The target, an HPt domain-containing protein from Spongiibacteraceae, poses a problem of mixed chemistry. Its binding site is a largely helical surface where leucines and isoleucines lie among charged and polar side chains. A binder has to cover the greasy parts without stranding polar groups away from water.

Target sequence: MSERELNEKPSVDAQLATLQAEYIANLYERVLPVLSLWQDYIASDYSPELLRDVYRKVHAIAGTSSILNVKPIDRLSNQVQIKIQTVLQAADIETTLIAEIGLTLNEILDVAKSGDINAPPINLNT

The starting design, an 83-residue minibinder: SINEIEALREFLELIAEASPEEIKILIKAAKKSKLSPEIKQIILYMLKRFYKFNEENEEEEEEDEEEMPKKVRYFKKLIKAAQ

In silico complex, binder last:
């Protein structure tokens, strides 16, 4: 079979690479609403309902990044998730932890803006 | 094909918002589907990876009502469109 036939039939690897590249290209636009919602949370005097909304959005980003092997976003968004869960479980607001979440969300936004995101090819066998 | 990649994008968006219980149902639907082996392999990878992701985060979500039928119905619609 010729090289031409292989080029006309998208492989699993090619389709996953396309999905990964598309996700990265749109990542900044996905993260911006999370930052906006975070600011709403702060302005609401720490509404738990708004924090749960932030959590759900971060959870989707973390899970999608895990599926698509977008390493730095996977790592940073998992850190945010753990910290948000701690805030939701605590009796009082810890301002240091709130600041840490905000800093990490901004780091996610900065990574999303960059053109140099560590996203190795997806390996279906891991 | 172009139709297949668009369908995979929509599958991914749906999966990333699914609860652990919804994921279990979607895995069953994907396994029973008539999707090509290649597309089925990708979708099952996405579902199993996201399920594992939720387990690692120790998510225990309480399922309210039967909102699952809407997501399952939409998933089956995507399956038919991707045939």
């Amino acid at each position: 079979m010729s090289e031409r036939e292989l080029n006309e039939k998208p492989s699993v690897d090619a389709q996953l690479a396309t999905l990964q590249a598309e996700y990265i290209a749109n990542l900044y636009e996905r993260v911006l609403p999370v930052l906006s919602l975070w600011q709403d949370y702060i302005a609401s005097d720490y509404s738990p309902e708004l924090l749960r909304d932030v959590y759900r959005k971060v959870h989707a980003i973390a899970g999608t990044s895990s599926i698509l092997n977008v390493k730095p976003i996977d790592r940073l968004s998992n850190q945010v998730q753990i910290k948000i869960q701690t805030v939701l479980q605590a009796a009082d607001i810890e301002t240091t932890l709130i600041a840490e979440i905000g800093l990490t969300l901004n780091e996610i936004l900065d990574v999303a803006k960059s053109g140099d995101i560590n996203a190795p090819p997806i390996n279906l066998n891991t | 094909s172009i139709n297949e990649i668009e369908a995979l994008r929509e599958f991914l968006e749906l999966i990333a918002e699914a609860s652990p219980e919804e994921i279990k149902i979607l895995i069953k639907a994907a396994k029973k589907s008539k999707l090509s082996p290649e597309i089925k392999q990708i979708i099952l990878y996405m579902l199993k990876r996201f399920y594992k992701f939720n387990e690692e985060n120790e998510e225990e979500e309480e399922e309210d009502e039967e909102e699952m039928p809407k997501k399952v119905r939409y998933f089956k619609k995507l399956i038919k469109a991707a045939q």

All structures and outcomes here are computed, with each predicted complex judged at its interface, and none is measured.

The binder meets the target mainly through its first and third helices. Every replacement below is in the binder, and each mutant is built on the running best and compared with it. Replacements come in threes, so explanations are inferences.

## Mutant 1

What happens with E to K at position 4, L to K at position 8 and I to V at position 42?

Prediction: Computed binding goes down sharply. Binder L8 lies against target Q15 and L19, whereas lysine keeps only L19, plausibly a poor neighbour for a charge. Binder K4 finds no lasting partner, and V42 retains target V12 and Q15. The binder also moves, losing its I5 contacts and the salt bridge from its R9 to target E22.

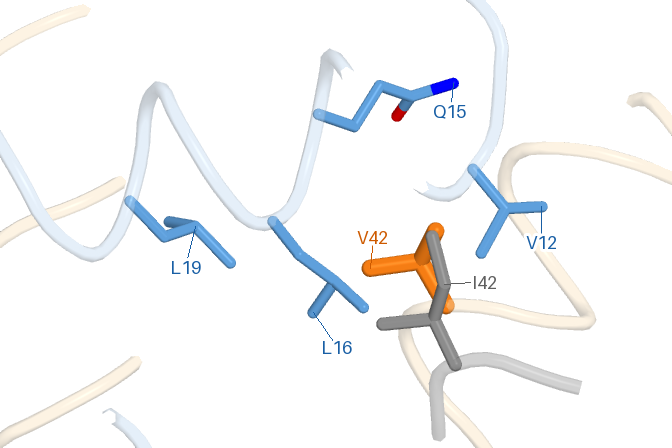
I to V at position 42 near target V12, Q15, L16 and L19, with the old side chain gray, the new one orange and target residues blue. Dashes in these pictures mark polar contacts in a single prediction; the description keeps to bonds found in a majority of the models.

## Mutant 2

How about R to H at position 9, Q to E at position 41 and F to D at position 53?

Prediction: This mutant is predicted to bind far more weakly. Binder H9 offers target E22 a hydrogen bond in place of a salt bridge. Binder F53 covers target H59, A62 and G63, a patch the small, charged aspartate abandons. Binder E41 still meets target L124, but the binder's E59 loses target Y55.

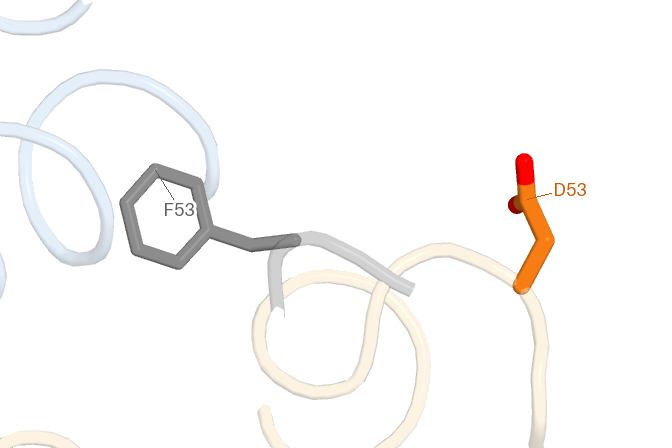
F to D at position 53, with the old binder laid onto the new pose and no target residue near enough to draw.

## Mutant 3

What follows from A to V at position 16, F to I at position 53 and E to Y at position 59?

Prediction: These replacements are expected to enhance affinity, and the mutant becomes the running best. Binder V16 settles against target A60, which alanine only grazes. In the loop, binder Y59 gives up glutamate's hydrogen bond but stays against target Y55 and H59, rings that may suit an aromatic partner. Binder I53 trades the old phenylalanine patch for target S66.

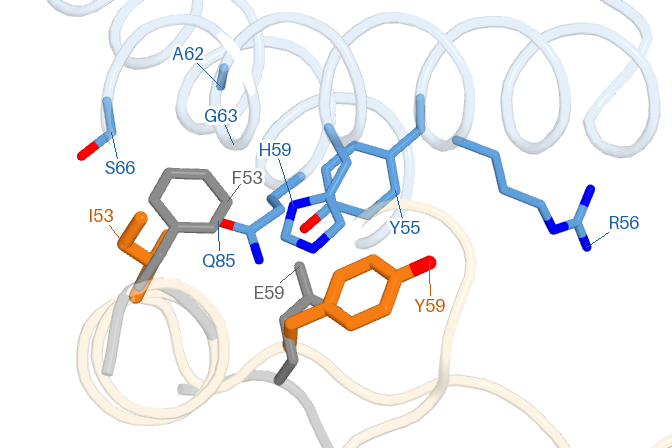
E to Y at position 59 and F to I at position 53, with target Y55, R56, H59, A62, G63 and S66.

## Mutant 4

What do V to S at position 16, R to T at position 49 and E to K at position 55 do?

Prediction: Computed binding falls. Binder S16 only brushes target A60, giving up valine's nonpolar contact. Binder T49 touches target S66 and I67 but lacks arginine's hydrogen bond to S66. Binder position 55 has no lasting partner with either charge.

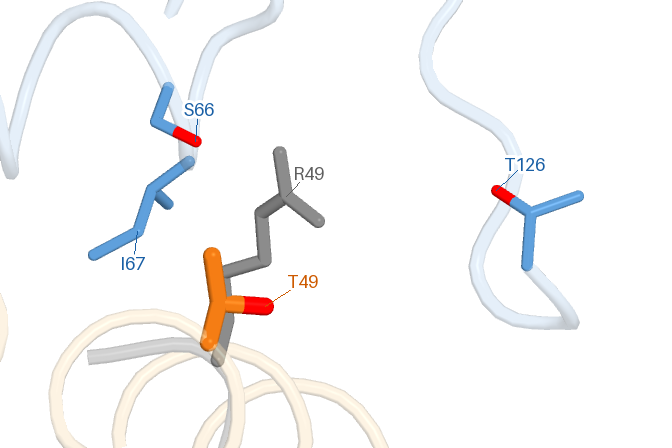
R to T at position 49, with target S66, I67 and T126.

## Mutant 5

What comes of L to W at position 12, I to Y at position 39 and R to S at position 49?

Prediction: The mutant is expected to reduce affinity greatly. No reliable binding arrangement emerges, so the new contacts cannot be read. Binder L12 had nestled against target T64, I67 and L68, where tryptophan may be too bulky, though the other replacements could also be responsible.

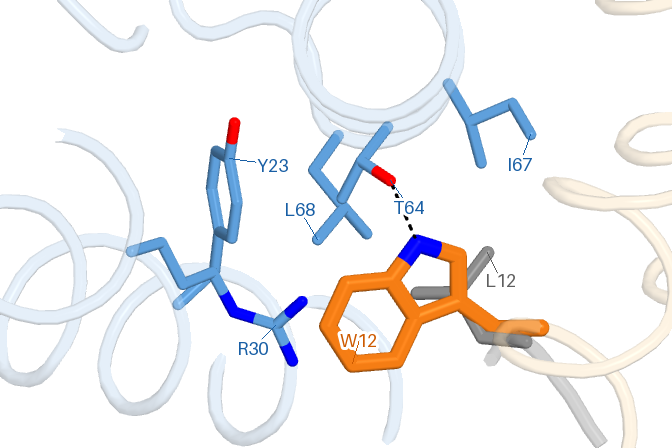
L to W at position 12, with target Y23, R30, T64, I67 and L68.

## Mutant 6

How does the binder take E to D at position 17, I to V at position 42 and R to Y at position 49?

Prediction: It is predicted to bind more weakly. Binder D17 gains a hydrogen bond to target H59, and Y49 keeps one to target S66. However, the shorter binder V42 holds target V12 while losing Q15 and L16. Binder Y45 also loses its hydrogen bond to the backbone of target I67, and these losses may outweigh the gain.

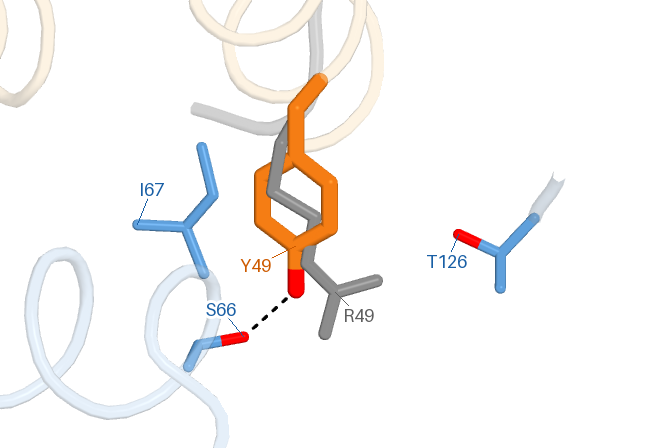
R to Y at position 49 beside target S66, I67 and T126.

## Mutant 7

What about E to N at position 38, R to V at position 49 and N to L at position 57?

Prediction: Computed binding goes up, making this the running best. Binder L57 exchanges asparagine's hydrogen bond with target N78 for contact with target Y55 and Q81, while its backbone bonds to target Q85. Binder V49 rests on target S66 and I67 without arginine's hydrogen bond. Binder N38 keeps target V12 and adds E8, perhaps easier to approach without a negative charge. Elsewhere, binder E4 gains a hydrogen bond to target Q15.

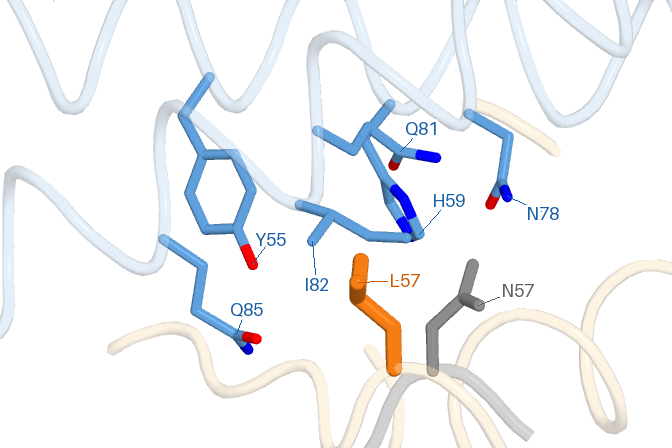
N to L at position 57, with target Y55, H59, N78, Q81, I82 and Q85.

## Mutant 8

What is the effect of E to N at position 4, I to T at position 53 and N to Y at position 54?

Prediction: The trio is expected to reduce affinity. Binder N4 loses the hydrogen bond to target Q15, perhaps for lack of reach. The hydrogen bond to target H59 passes from binder position 54 to T53, with Y54 simply leaning on that histidine. Nearby, binder Y59 loses target H59, and L57 loses its backbone bond to target Q85.

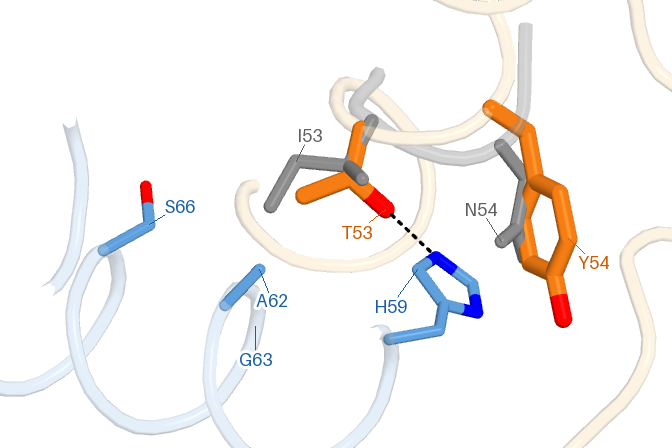
I to T at position 53 and N to Y at position 54, with target H59, A62, G63 and S66.

## Mutant 9

Where do I to L at position 39, L to A at position 57 and E to D at position 58 lead?

Prediction: Computed binding drops. Binder A57 keeps the backbone bond to target Q85 but no longer reaches Y55 or Q81, suggesting that leucine's side chain contributes. Binder positions 39 and 58 have little contact before or after.

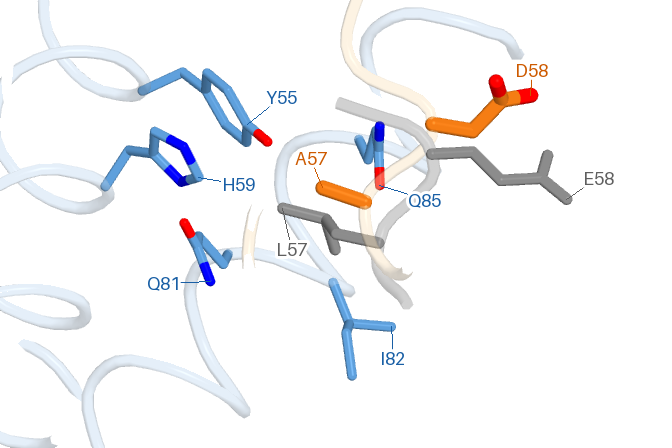
L to A at position 57 and E to D at position 58, with target Y55, H59, Q81, I82 and Q85.

## Mutant 10

What results from L to M at position 12, F to L at position 50 and E to K at position 58?

Prediction: Weaker binding is predicted. Binder M12 keeps target I67 and L68 and adds T64, so its contacts show no obvious defect. Binder L50 retains target G63 but trades H59 for I67, possibly forfeiting a useful meeting of rings. Binder K58 has no stable partner, and L57 loses target Y55.

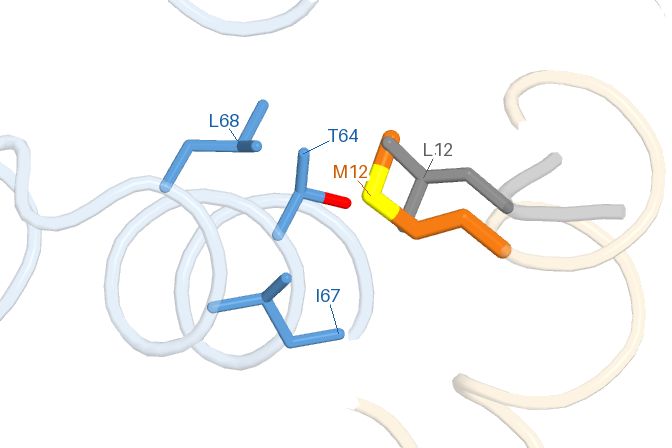
L to M at position 12, with target T64, I67 and L68.

## Mutant 11

How do L to I at position 12, V to T at position 49 and L to I at position 57 fare?

Prediction: Together they are expected to reduce affinity. Binder I12 adds target T64, and T49 keeps valine's partners, though it brings a hydroxyl to a partly greasy spot. Binder I57 holds target Q81 but loses Y55 and the backbone bond to Q85. Leucine and isoleucine are isomers, so shape may matter here.

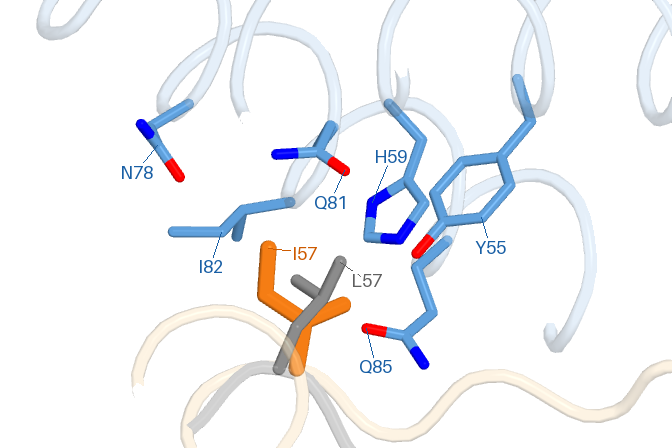
L to I at position 57, with target Y55, H59, N78, Q81, I82 and Q85.

## Mutant 12

What happens with I to M at position 5, F to Q at position 50 and Y to F at position 59?

Prediction: Computed binding goes down. Binder M5 adds target L19 to Q15 and T18, and F59 keeps tyrosine's partners. Binder Q50 forms a hydrogen bond to target H59 but gives up the ring's cover of H59 and G63, a plausible cost. Binder L57 also slips off target Y55.

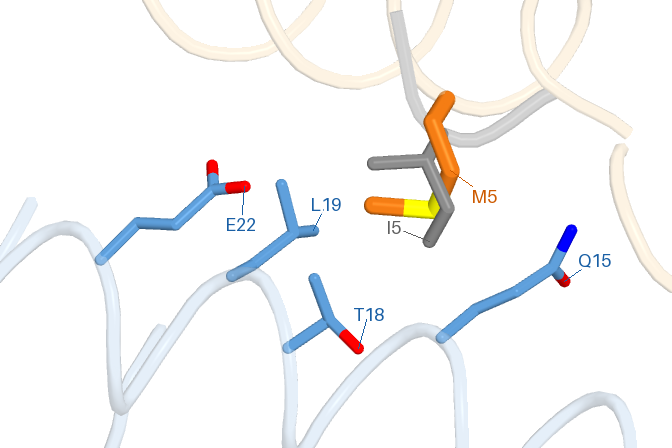
I to M at position 5, with target Q15, T18, L19 and E22.

## Mutant 13

What follows from R to L at position 9, V to L at position 16 and M to V at position 46?

Prediction: The mutant is predicted to bind much more weakly. Binder L9 cannot form arginine's salt bridge with target E22. Binder V46 keeps target I67, while the larger L16 keeps target A60 and swaps G63 for H59. The binder sits differently, with its I5 and L8 leaving target Q15; the lost charge pair or the added bulk could be why.

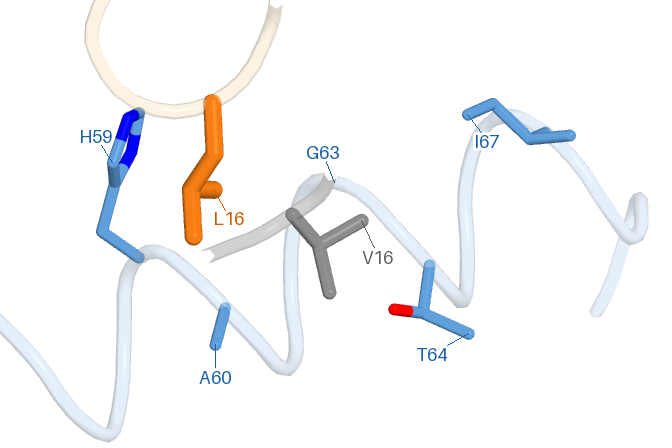
V to L at position 16, with target H59, A60, G63, T64 and I67.

## Mutant 14

How about E to N at position 4, F to Y at position 50 and L to H at position 57?

Prediction: These are expected to reduce affinity. Binder Y50 keeps phenylalanine's contacts and adds a hydrogen bond to target H59, so the cost may lie elsewhere. Binder N4 again loses the bond to target Q15. Binder H57 bonds to target N78, as asparagine did, but leaves Y55 and Q81.

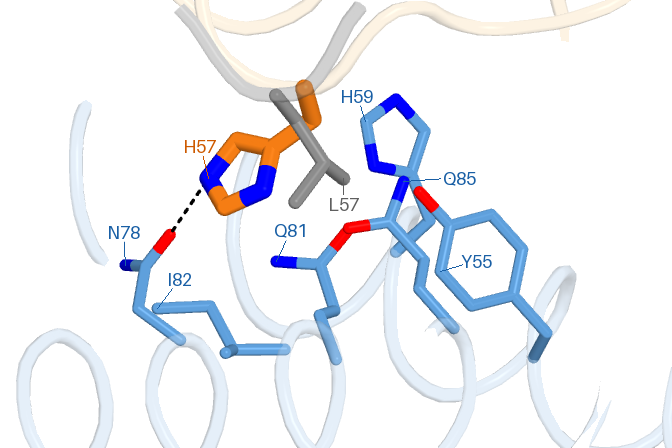
L to H at position 57, with target Y55, H59, N78, Q81, I82 and Q85.

## Mutant 15

What do L to G at position 12, Q to R at position 41 and Y to D at position 59 do?

Prediction: Computed binding falls steeply. Binder G12 has no side chain to cover target I67 and L68, and D59 loses target Y55 and H59. Binder R41 stays against target L124, which points to the two uncovered patches as the likelier causes.

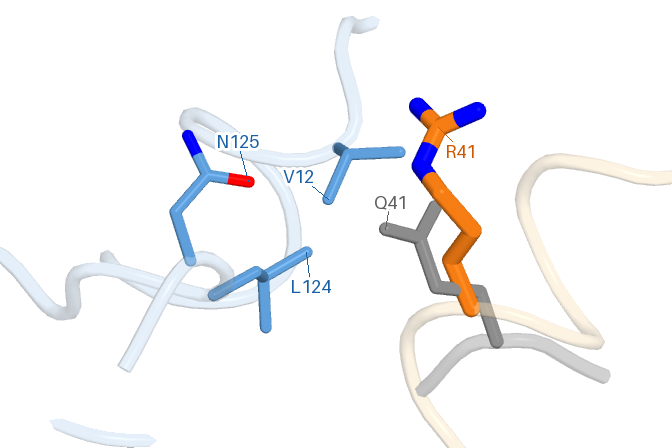
Q to R at position 41, with target V12, L124 and N125.

## Mutant 16

What comes of E to L at position 17, Q to G at position 41 and F to N at position 50?

Prediction: The binder is predicted to hold on more weakly. Its N50 leaves target H59 and G63, its G41 only skims target L124, and its L17 finds no lasting partner. The salt bridge between binder E13 and target R30 also goes, as do binder L57's links to target Y55 and Q85. New contacts elsewhere apparently do not compensate.

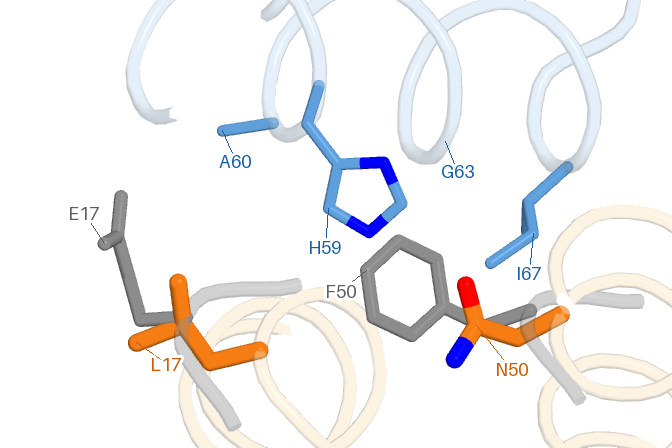
F to N at position 50 and E to L at position 17, with target H59, A60, G63 and I67.

## What this target wants

The best design overall is mutant 7, which also carries the replacements of mutant 3. It is predicted to bind more tightly than the start, with a confidently modelled interface.

Its sequence: SINEIEALREFLELIVEASPEEIKILIKAAKKSKLSPNIKQIILYMLKVFYKINEELEYEEEEDEEEMPKKVRYFKKLIKAAQ

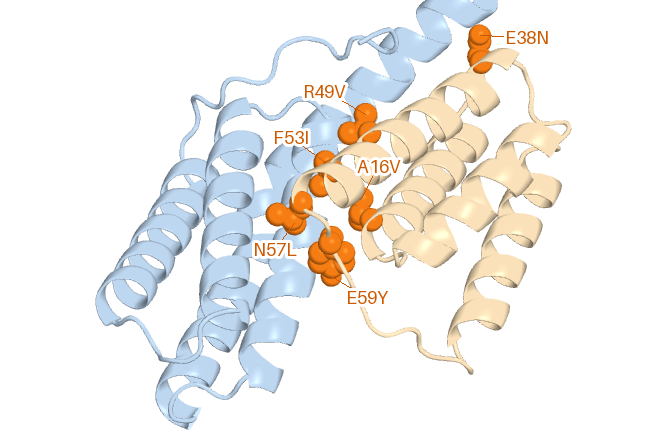
The final complex, with the target pale blue, the binder pale orange and side chains that differ from the start as orange spheres.

No replacement is tested alone, so the preferences are provisional. At the centre, the predictions favor nonpolar cover: binder L12, Y45, M46 and V49 around target I67, with V16 against target A60 and G63. They also favor binder I5, L8 and I42 along the target helix bearing V12, Q15 and L19.

Around target Y55 and H59, they favor rings at binder positions 50 and 59 and leucine at 57. Polar links complete the interface: binder R9 with target E22, binder E13 with target R30, binder E4 with target Q15 and binder N54 with target H59.

The predictions argue against removing or greatly enlarging the side chain at binder position 12, losing the positive charge at 9, or putting lysine at 8 or aspartate at 53 or 59. They also discourage trading the nonpolar contacts at 50 or 57 for a hydrogen bond.